# Interface replacements in a nanobody designed against an ASCH domain protein

Target, an ASCH domain-containing protein from the Bacteroidota/Chlorobiota group: MILSFKPQFVDPILNGTKIHTIREDSTDRWKAGNSIQCATGVRSKNYNCFLESECVSVQSFEIKYYDKKTFDVFVDGKSIPLRDFKSLYLNDGFRTYSEFLEWFSSDFKGKIIHWTDFRY

Starting binder, a 125-residue nanobody (VHH): QVQLVESGGGSVQAGGSLRLSCAASGKTSRILTMGWFRQAPGKEREGVAALLTYSGKTYYADSVKGRFTVSLDNAKNTVYLQMNSLKPEDTALYYCAANTIILLRPLDEDGYKYWGQGTQVTVSA

Predicted structure:
Amino acid sequence: MILSFKPQFVDPILNGTKIHTIREDSTDRWKAGNSIQCATGVRSKNYNCFLESECVSVQSFEIKYYDKKTFDVFVDGKSIPLRDFKSLYLNDGFRTYSEFLEWFSSDFKGKIIHWTDFRY
Amino acid sequence: QVQLVESGGGSVQAGGSLRLSCAASGKTSRILTMGWFRQAPGKEREGVAALLTYSGKTYYADSVKGRFTVSLDNAKNTVYLQMNSLKPEDTALYYCAANTIILLRPLDEDGYKYWGQGTQVTVSA
């Protein structure tokens, strides 16, 4: 299964500092044992698969906003503490809280797709 | 399937050097982490050195930093462990290991799927 990434995530993925991705998955297609092709340029002539790995596990992920600045994060249906939230955005390849929230700026429901043995 | 074969073990005097080789065969394009482990008599097996095959990022146990170097020859699907300034406490059976995922803790043996049979290194005083 192909995962598309912006070029900025290539080195963090290859160096093992970005250890998962968070994607919509309303049809539950992601599960342990699925093959992963990490790629850039997916819809272009410059397609480049830079890593082949596998889905080790999935966890459900949700952000619920109550207003523009107040939200909760849930992993496998459980609200996570602040220290785990920092680990989560760092493990997803973001450098700061603000970078993560620019990407996830509203209600979101999906999966954490793990390609290492880490779990929350 | 991945198969791993270690070579290059032997006996050496303290202060000497050895170079271990681990030749990988089978589905080698799927190998993402390779590591070296060792087990001395009466001790638990411990991580020595490892690397991520796509980035070349390396990991070393504190006891070998500055003395040992792990490297990869992609053309030969072979990982090396260059061991310099050897000490009697480096005496052990040395194992090569691999996995088809990137390991978060490459010096932890529990993450590895494929193992070689080991090669003996003996360092005399």
């Amino acid at each position: 299964m192909i995962l598309s990434f912006k070029p900025q995530f290539v080195d963090p993925i290859l160096n093992g500092t970005k250890i998962h991705t968070i994607r919509e998955d309303s049809t539950d297609r992601w599960k342990a044992g699925n093959s992963i092709q990490c790629a850039t340029g997916v819809r272009s002539k410059n397609y480049n698969c830079f890593l082949e790995s596998e889905c080790v596990s999935v966890q459900s992920f949700e952000i619920k906003y109550y207003d523009k600045k107040t939200f909760d994060v849930f992993v496998d249906g459980k609200s996570i503490p602040l220290r785990d939230f920092k680990s989560l955005y760092l493990n997803d390849g973001f450098r700061t809280y603000s970078e993560f929230l620019e990407w996830f700026s509203s209600d979101f429901k999906g999966k954490i797709i793990h390609w290492t043995d880490f779990r929350y | 399937q991945v198969q791993l074969v270690e070579s290059g073990g032997g006996s050496v005097q303290a202060g000497g050097s050895l170079r271990l080789s681990c030749a990988a065969s089978g589905k080698t394009s799927r190998i993402l982490t390779m590591g070296w482990f060792r087990q001395a008599p009466g001790k638990e097996r411990e991580g020595v050195a490892a690397l991520l095959t796509y980035s070349g990022k390396t990991y070393y146990a504190d006891s070998v930093k500055g003395r040992f170097t792990v490297s990869l020859d992609n053309a030969k699907n072979t990982v090396y462990l260059q061991m310099n300034s050897l000490k009697p406490e480096d005496t052990a059976l040395y194992y090569c290991a691999a996995n088809t995922i990137i390991l978060l803790r490459p010096l932890d043996e529990d993450g590895y799927k494929y193992w070689g049979q080991g090669t003996q290194v003996t360092v005399s005083a």

The target site comprised a helix bearing Leu14 and Asn15, strand residues from Phe50 to Val56, and loop residues including Ile19, Thr116 and Phe118. The binder met it with all three complementarity-determining regions (CDRs). Numbering is sequential along each chain and follows no antibody scheme.

All structures and binding changes were computed predictions, and none was measured. Each variant was made from and compared with the best design at that point, called the reference.

## CDR2 at the target helix

The first variant changed binder serine 55 to leucine and lysine 57 to arginine. Ser55 had touched target Leu14 and Asn15 and hydrogen-bonded to the Leu14 backbone, while Lys57 had bonded to the Asn15 backbone. This variant was predicted to engage the target far less strongly than the reference did. It could not be placed reliably. Leucine lacks serine's bonding hydroxyl, a possible cause, but the replacements were not separated.

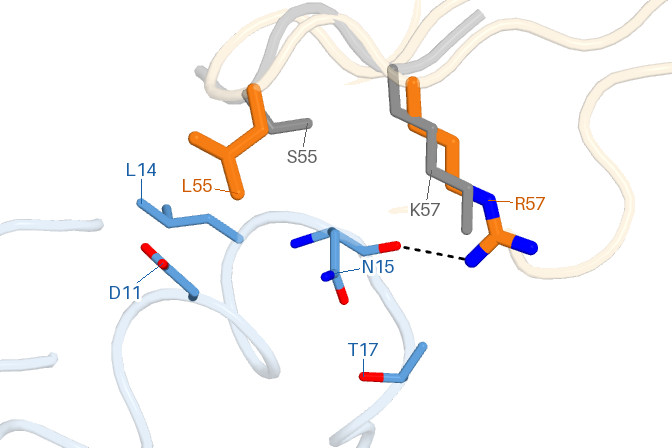
Binder serine 55 to leucine and lysine 57 to arginine near target Asp11, Leu14 and Asn15, with old side chains gray, new ones orange and target residues blue. Only one of the repeated predictions is pictured each time, with dashes for its possible hydrogen bonds; some don't hold up in repeat predictions, and the text doesn't count them.

Next, serine 55 to phenylalanine alone altered the same contact with the target helix. The predicted result was a setback. Phe55 lay against target Asp11, Leu14 and Asn15, and binder Arg30 gained contact with target Glu52, but the added packing apparently did not repay the lost backbone hydrogen bond.

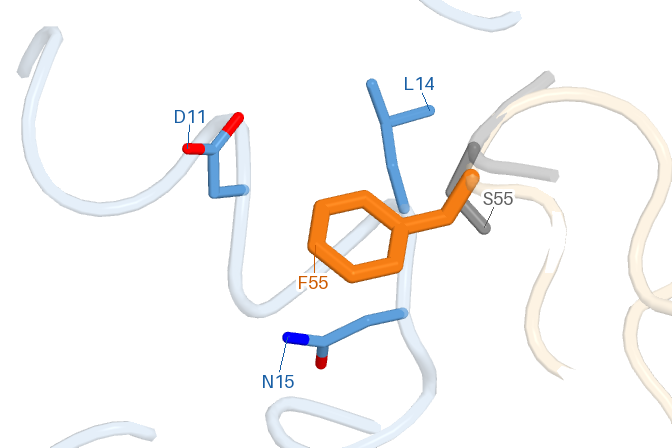
Serine 55 to phenylalanine beside target Asp11, Leu14 and Asn15.

## CDR3 and CDR2 around target Leu14 and Asn15

Isoleucine 102 to threonine changed a CDR3 residue that had rested on target Leu14. Bearing this replacement, the binder was expected to bind far less strongly. No dependable pose emerged, although the result suggested that a smaller, more polar side chain covered the leucine poorly.

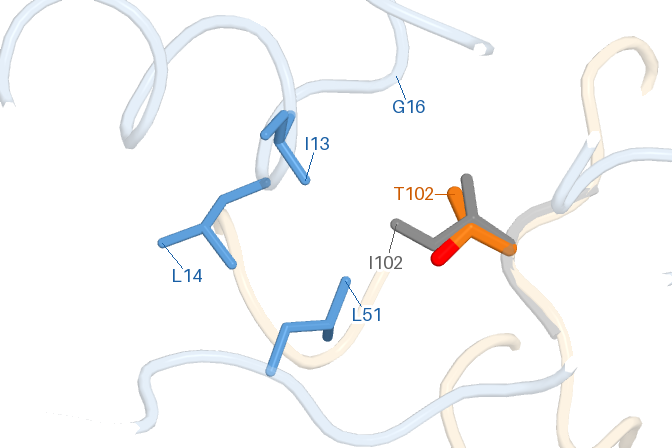
Isoleucine 102 to threonine, overlaid on the reference pose, with target Ile13, Leu14 and Leu51.

Leucine 52 to isoleucine was paired with threonine 100 to aspartate. Leu52 had packed against target Asn15, and Thr100 had only grazed target Ser53 and Glu54. In this variant, the modelled interaction was greatly weakened. The binding geometry was uncertain, so neither repulsion between Asp100 and target Glu54 nor altered branching at position 52 could be singled out.

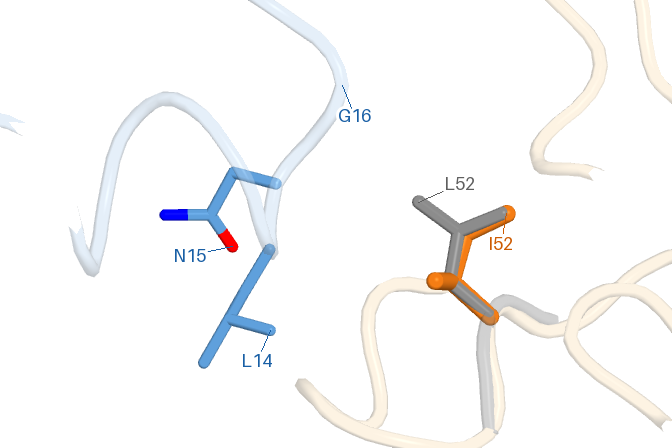
Leucine 52 to isoleucine, overlaid on the reference pose, with target Leu14, Asn15 and Gly16.

Serine 55 to threonine and isoleucine 102 to tryptophan together changed two residues that had contacted target Leu14. The pair likely made the nanobody a far looser binder, according to the prediction. Its contacts could not be assigned, but either larger side chain might have crowded the helix.

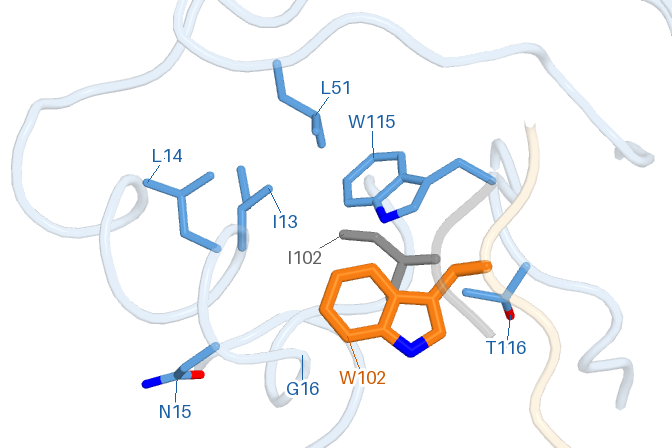
Isoleucine 102 to tryptophan near target Leu14, Leu51, Trp115 and Thr116.

## Contacts along the target strand

Tyrosine 54 to methionine was combined with isoleucine 101 to aspartate. Tyr54 had touched target Leu14, Phe50 and Leu51, and Ile101 had lain against target Glu54 and Val56. The variant was computed to engage the target much less strongly than the reference did. It had no trustworthy pose. A carboxylate facing an acidic and a nonpolar residue was plausibly unfavorable, though Met54 may also have contributed.

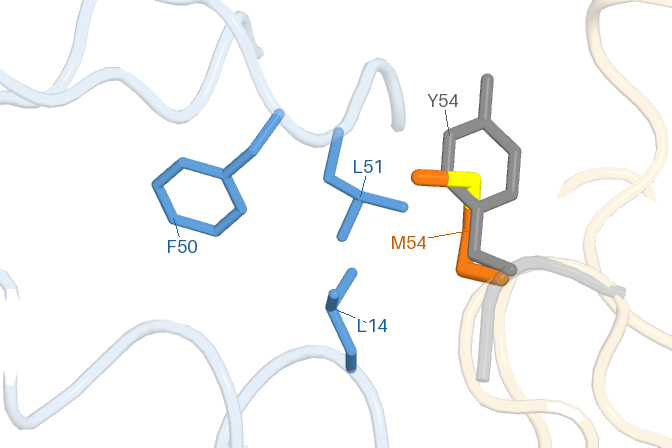
Tyrosine 54 to methionine, overlaid on the reference pose, with target Leu14, Phe50 and Leu51.

Isoleucine 101 to tyrosine changed the residue facing target Glu54 and Val56 on its own. The prediction was a large setback. The binder's placement was unresolved, and the long aromatic side chain may not have fitted where isoleucine had.

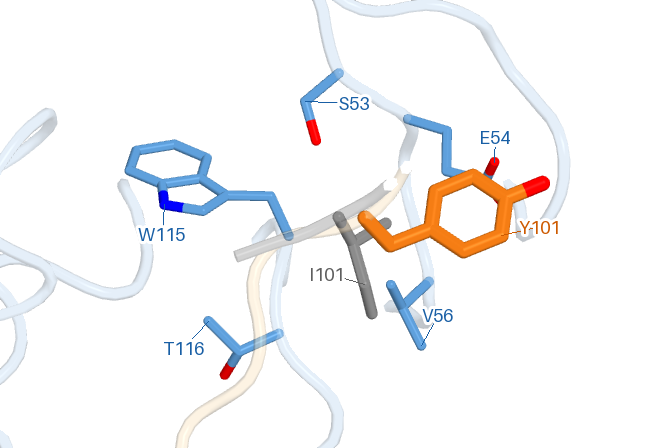
Isoleucine 101 to tyrosine, overlaid on the reference pose, with target Glu54, Val56 and Trp115.

Arginine 30 to serine accompanied tyrosine 54 to arginine. Arg30, in CDR1, had only brushed target Glu52 and Ser53, whereas Tyr54 had packed against target Leu14, Phe50 and Leu51. With these replacements, the binder was predicted to bind more strongly, and it became the reference. Ser30 made no consistent contact, while Arg54 hydrogen-bonded to the backbone of target Phe50. Arginine's long reach and donor groups offered a likely explanation, but a contribution from Ser30 was not excluded.

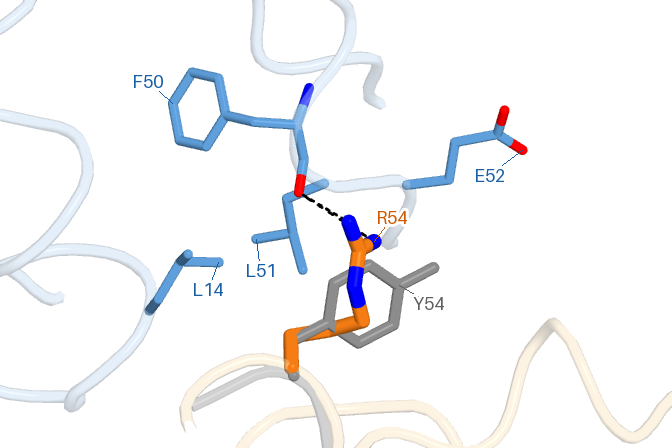
Tyrosine 54 to arginine beside target Leu14, Phe50, Leu51 and Glu52.

From this reference, arginine 54 to isoleucine was combined with isoleucine 101 to valine. The old residues had supplied the bond to target Phe50 and the packing against target Glu54 and Val56, respectively. The computed interaction was sharply weakened. No reliable complex was obtained. Isoleucine's side chain cannot hydrogen-bond and valine offers less nonpolar surface, so either replacement could have been responsible.

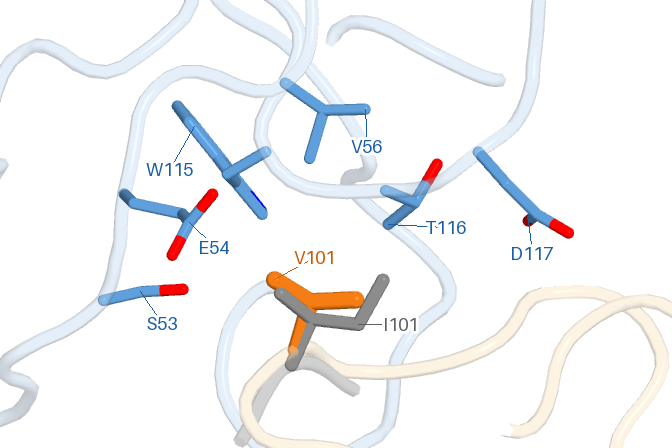
Isoleucine 101 to valine near target Glu54, Val56 and Trp115.

## CDR3 at the helix and adjoining loops

Isoleucine 102 to histidine again altered the CDR3 contact with target Leu14. This replacement was predicted to give a much looser binder than the reference. His102 still touched Leu14 and added a hydrogen bond to the backbone of target Ile13, but binder Leu104 lost its contact with target Thr116. As with threonine, a more polar residue seemed a poor substitute for isoleucine's aliphatic fit.

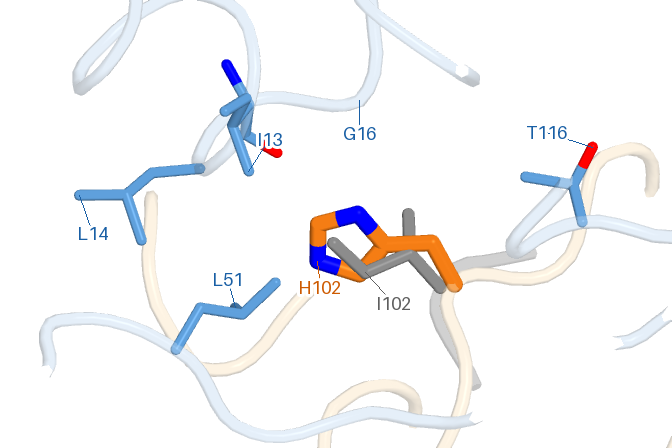
Isoleucine 102 to histidine with target Ile13, Leu14 and Thr116.

Leucine 104 to proline replaced a side chain nestled against target Ile19, Thr116 and Phe118. The variant was expected to engage the target far less strongly than the reference did. Its pose was indeterminate. Proline could have both reduced the hydrophobic contact and distorted the CDR3 backbone.

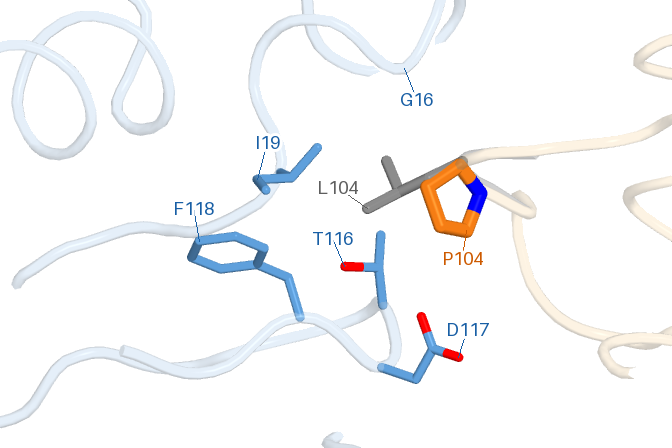
Leucine 104 to proline, overlaid on the reference pose, with target Ile19, Thr116 and Phe118.

## Target Asn15 and the neighboring strand

Serine 55 to lysine removed a residue that, in this reference, hydrogen-bonded to target Asn15 as well as the Leu14 backbone. The computed outcome was a major setback. New contacts could not be established, but the result fitted a need for a small hydrogen-bonding residue close to the helix.

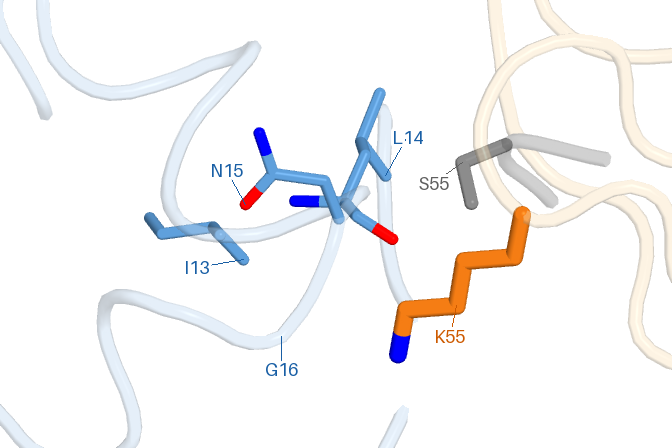
Serine 55 to lysine near target Ile13, Leu14, Asn15 and Gly16.

Tyrosine 59 to lysine was paired with isoleucine 101 to glycine. Tyr59 had made marginal contact with target Asn15, and Ile101 had covered target Glu54 and Val56. Carrying both, the binder was predicted to bind much less strongly. It could not be positioned with confidence. Loss of the isoleucine side chain and a more flexible CDR3 were plausible causes, although the effect of Lys59 was unknown.

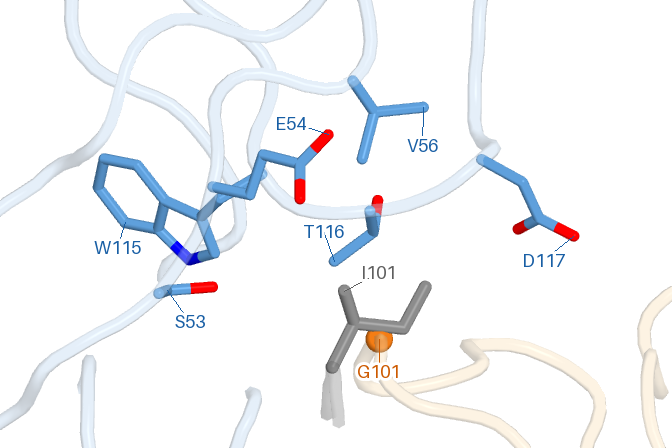
Isoleucine 101 to glycine near target Glu54, Val56 and Trp115.

Leucine 52 to asparagine changed a residue lying against target Asn15. In this variant, the modelled interaction was severely weakened. Asn52 held no steady contact and the binder shifted. Ser55 lost its packing and backbone bond with target Leu14, and Lys57 lost its bond to the target Asn15 backbone. Packing at position 52 therefore appeared to hold the neighboring CDR2 residues in place.

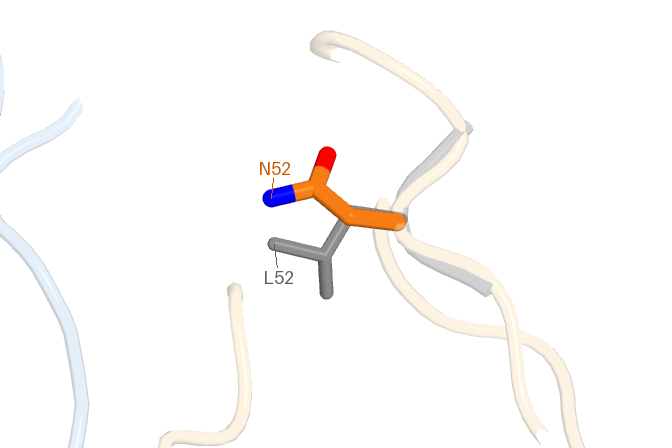
Leucine 52 to asparagine, with the reference binder overlaid on the variant's pose and no target residue drawn.

Leucine 52 to tyrosine altered the same contact with target Asn15. The prediction indicated a tighter binder, and this variant became the reference. Tyr52 also packed against Asn15, so the contacts alone did not explain the gain. Its flat ring may have covered the amide better.

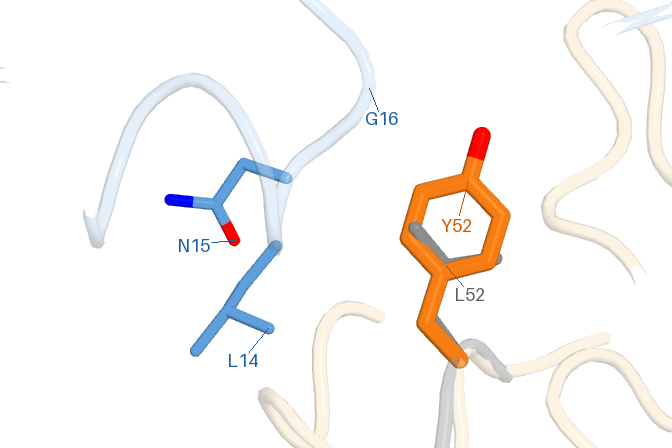
Leucine 52 to tyrosine beside target Leu14, Asn15 and Gly16.

Arginine 54 to methionine replaced a residue that now touched target Leu14 while bonding to the Phe50 backbone. The variant was predicted to engage the target less strongly than the reference did. Met54 kept the Leu14 contact but not the hydrogen bond, supporting the inference that arginine's polar tip mattered.

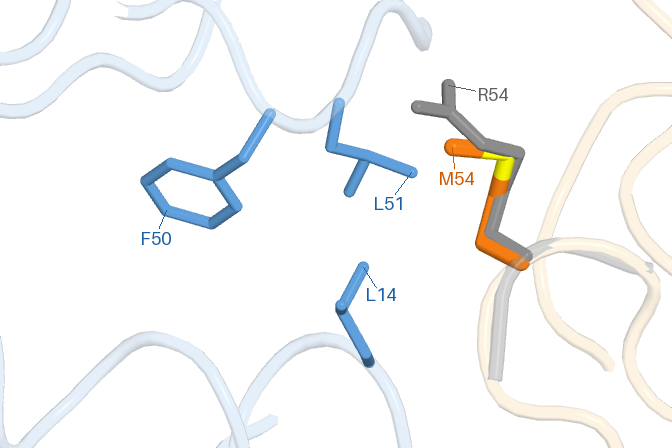
Arginine 54 to methionine beside target Leu14, Phe50 and Leu51.

## The complete interface

The best design carried arginine 30 to serine, leucine 52 to tyrosine and tyrosine 54 to arginine. Its interface was modelled with confidence, and its predicted binding was far better than that of the starting nanobody.

Final binder: QVQLVESGGGSVQAGGSLRLSCAASGKTSSILTMGWFRQAPGKEREGVAALYTRSGKTYYADSVKGRFTVSLDNAKNTVYLQMNSLKPEDTALYYCAANTIILLRPLDEDGYKYWGQGTQVTVSA

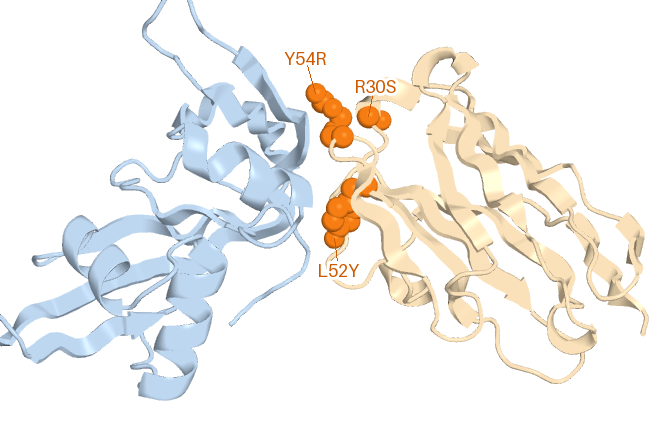
The final complex, with the target pale blue, the binder pale orange and side chains that differ from the start shown as orange spheres.

The predictions favored a binder whose CDR2 hydrogen-bonded to exposed target backbone: a long donor, Arg54, reaching Phe50, a small hydroxyl residue, Ser55, at Leu14, and Lys57 at Asn15. Beside them, position 52 did best with tyrosine packed against target Asn15. In CDR3 they favored branched aliphatic side chains, with Ile101 on target Glu54 and Val56, Ile102 on target Leu14, and Leu104 on target Ile19, Thr116 and Phe118. Binder Leu32 added packing against target Leu51 and Ser53 but was never varied.

Single replacements argued against asparagine at binder position 52, methionine in place of Arg54, phenylalanine or lysine at 55, tyrosine at 101, threonine or histidine at 102, and proline at 104. Aspartate at 100 or 101 and smaller residues at 101 were suspect only from paired replacements. Overall, the predictions favored preserving the backbone hydrogen bonds and the aliphatic CDR3 patch over gaining new contacts at their expense.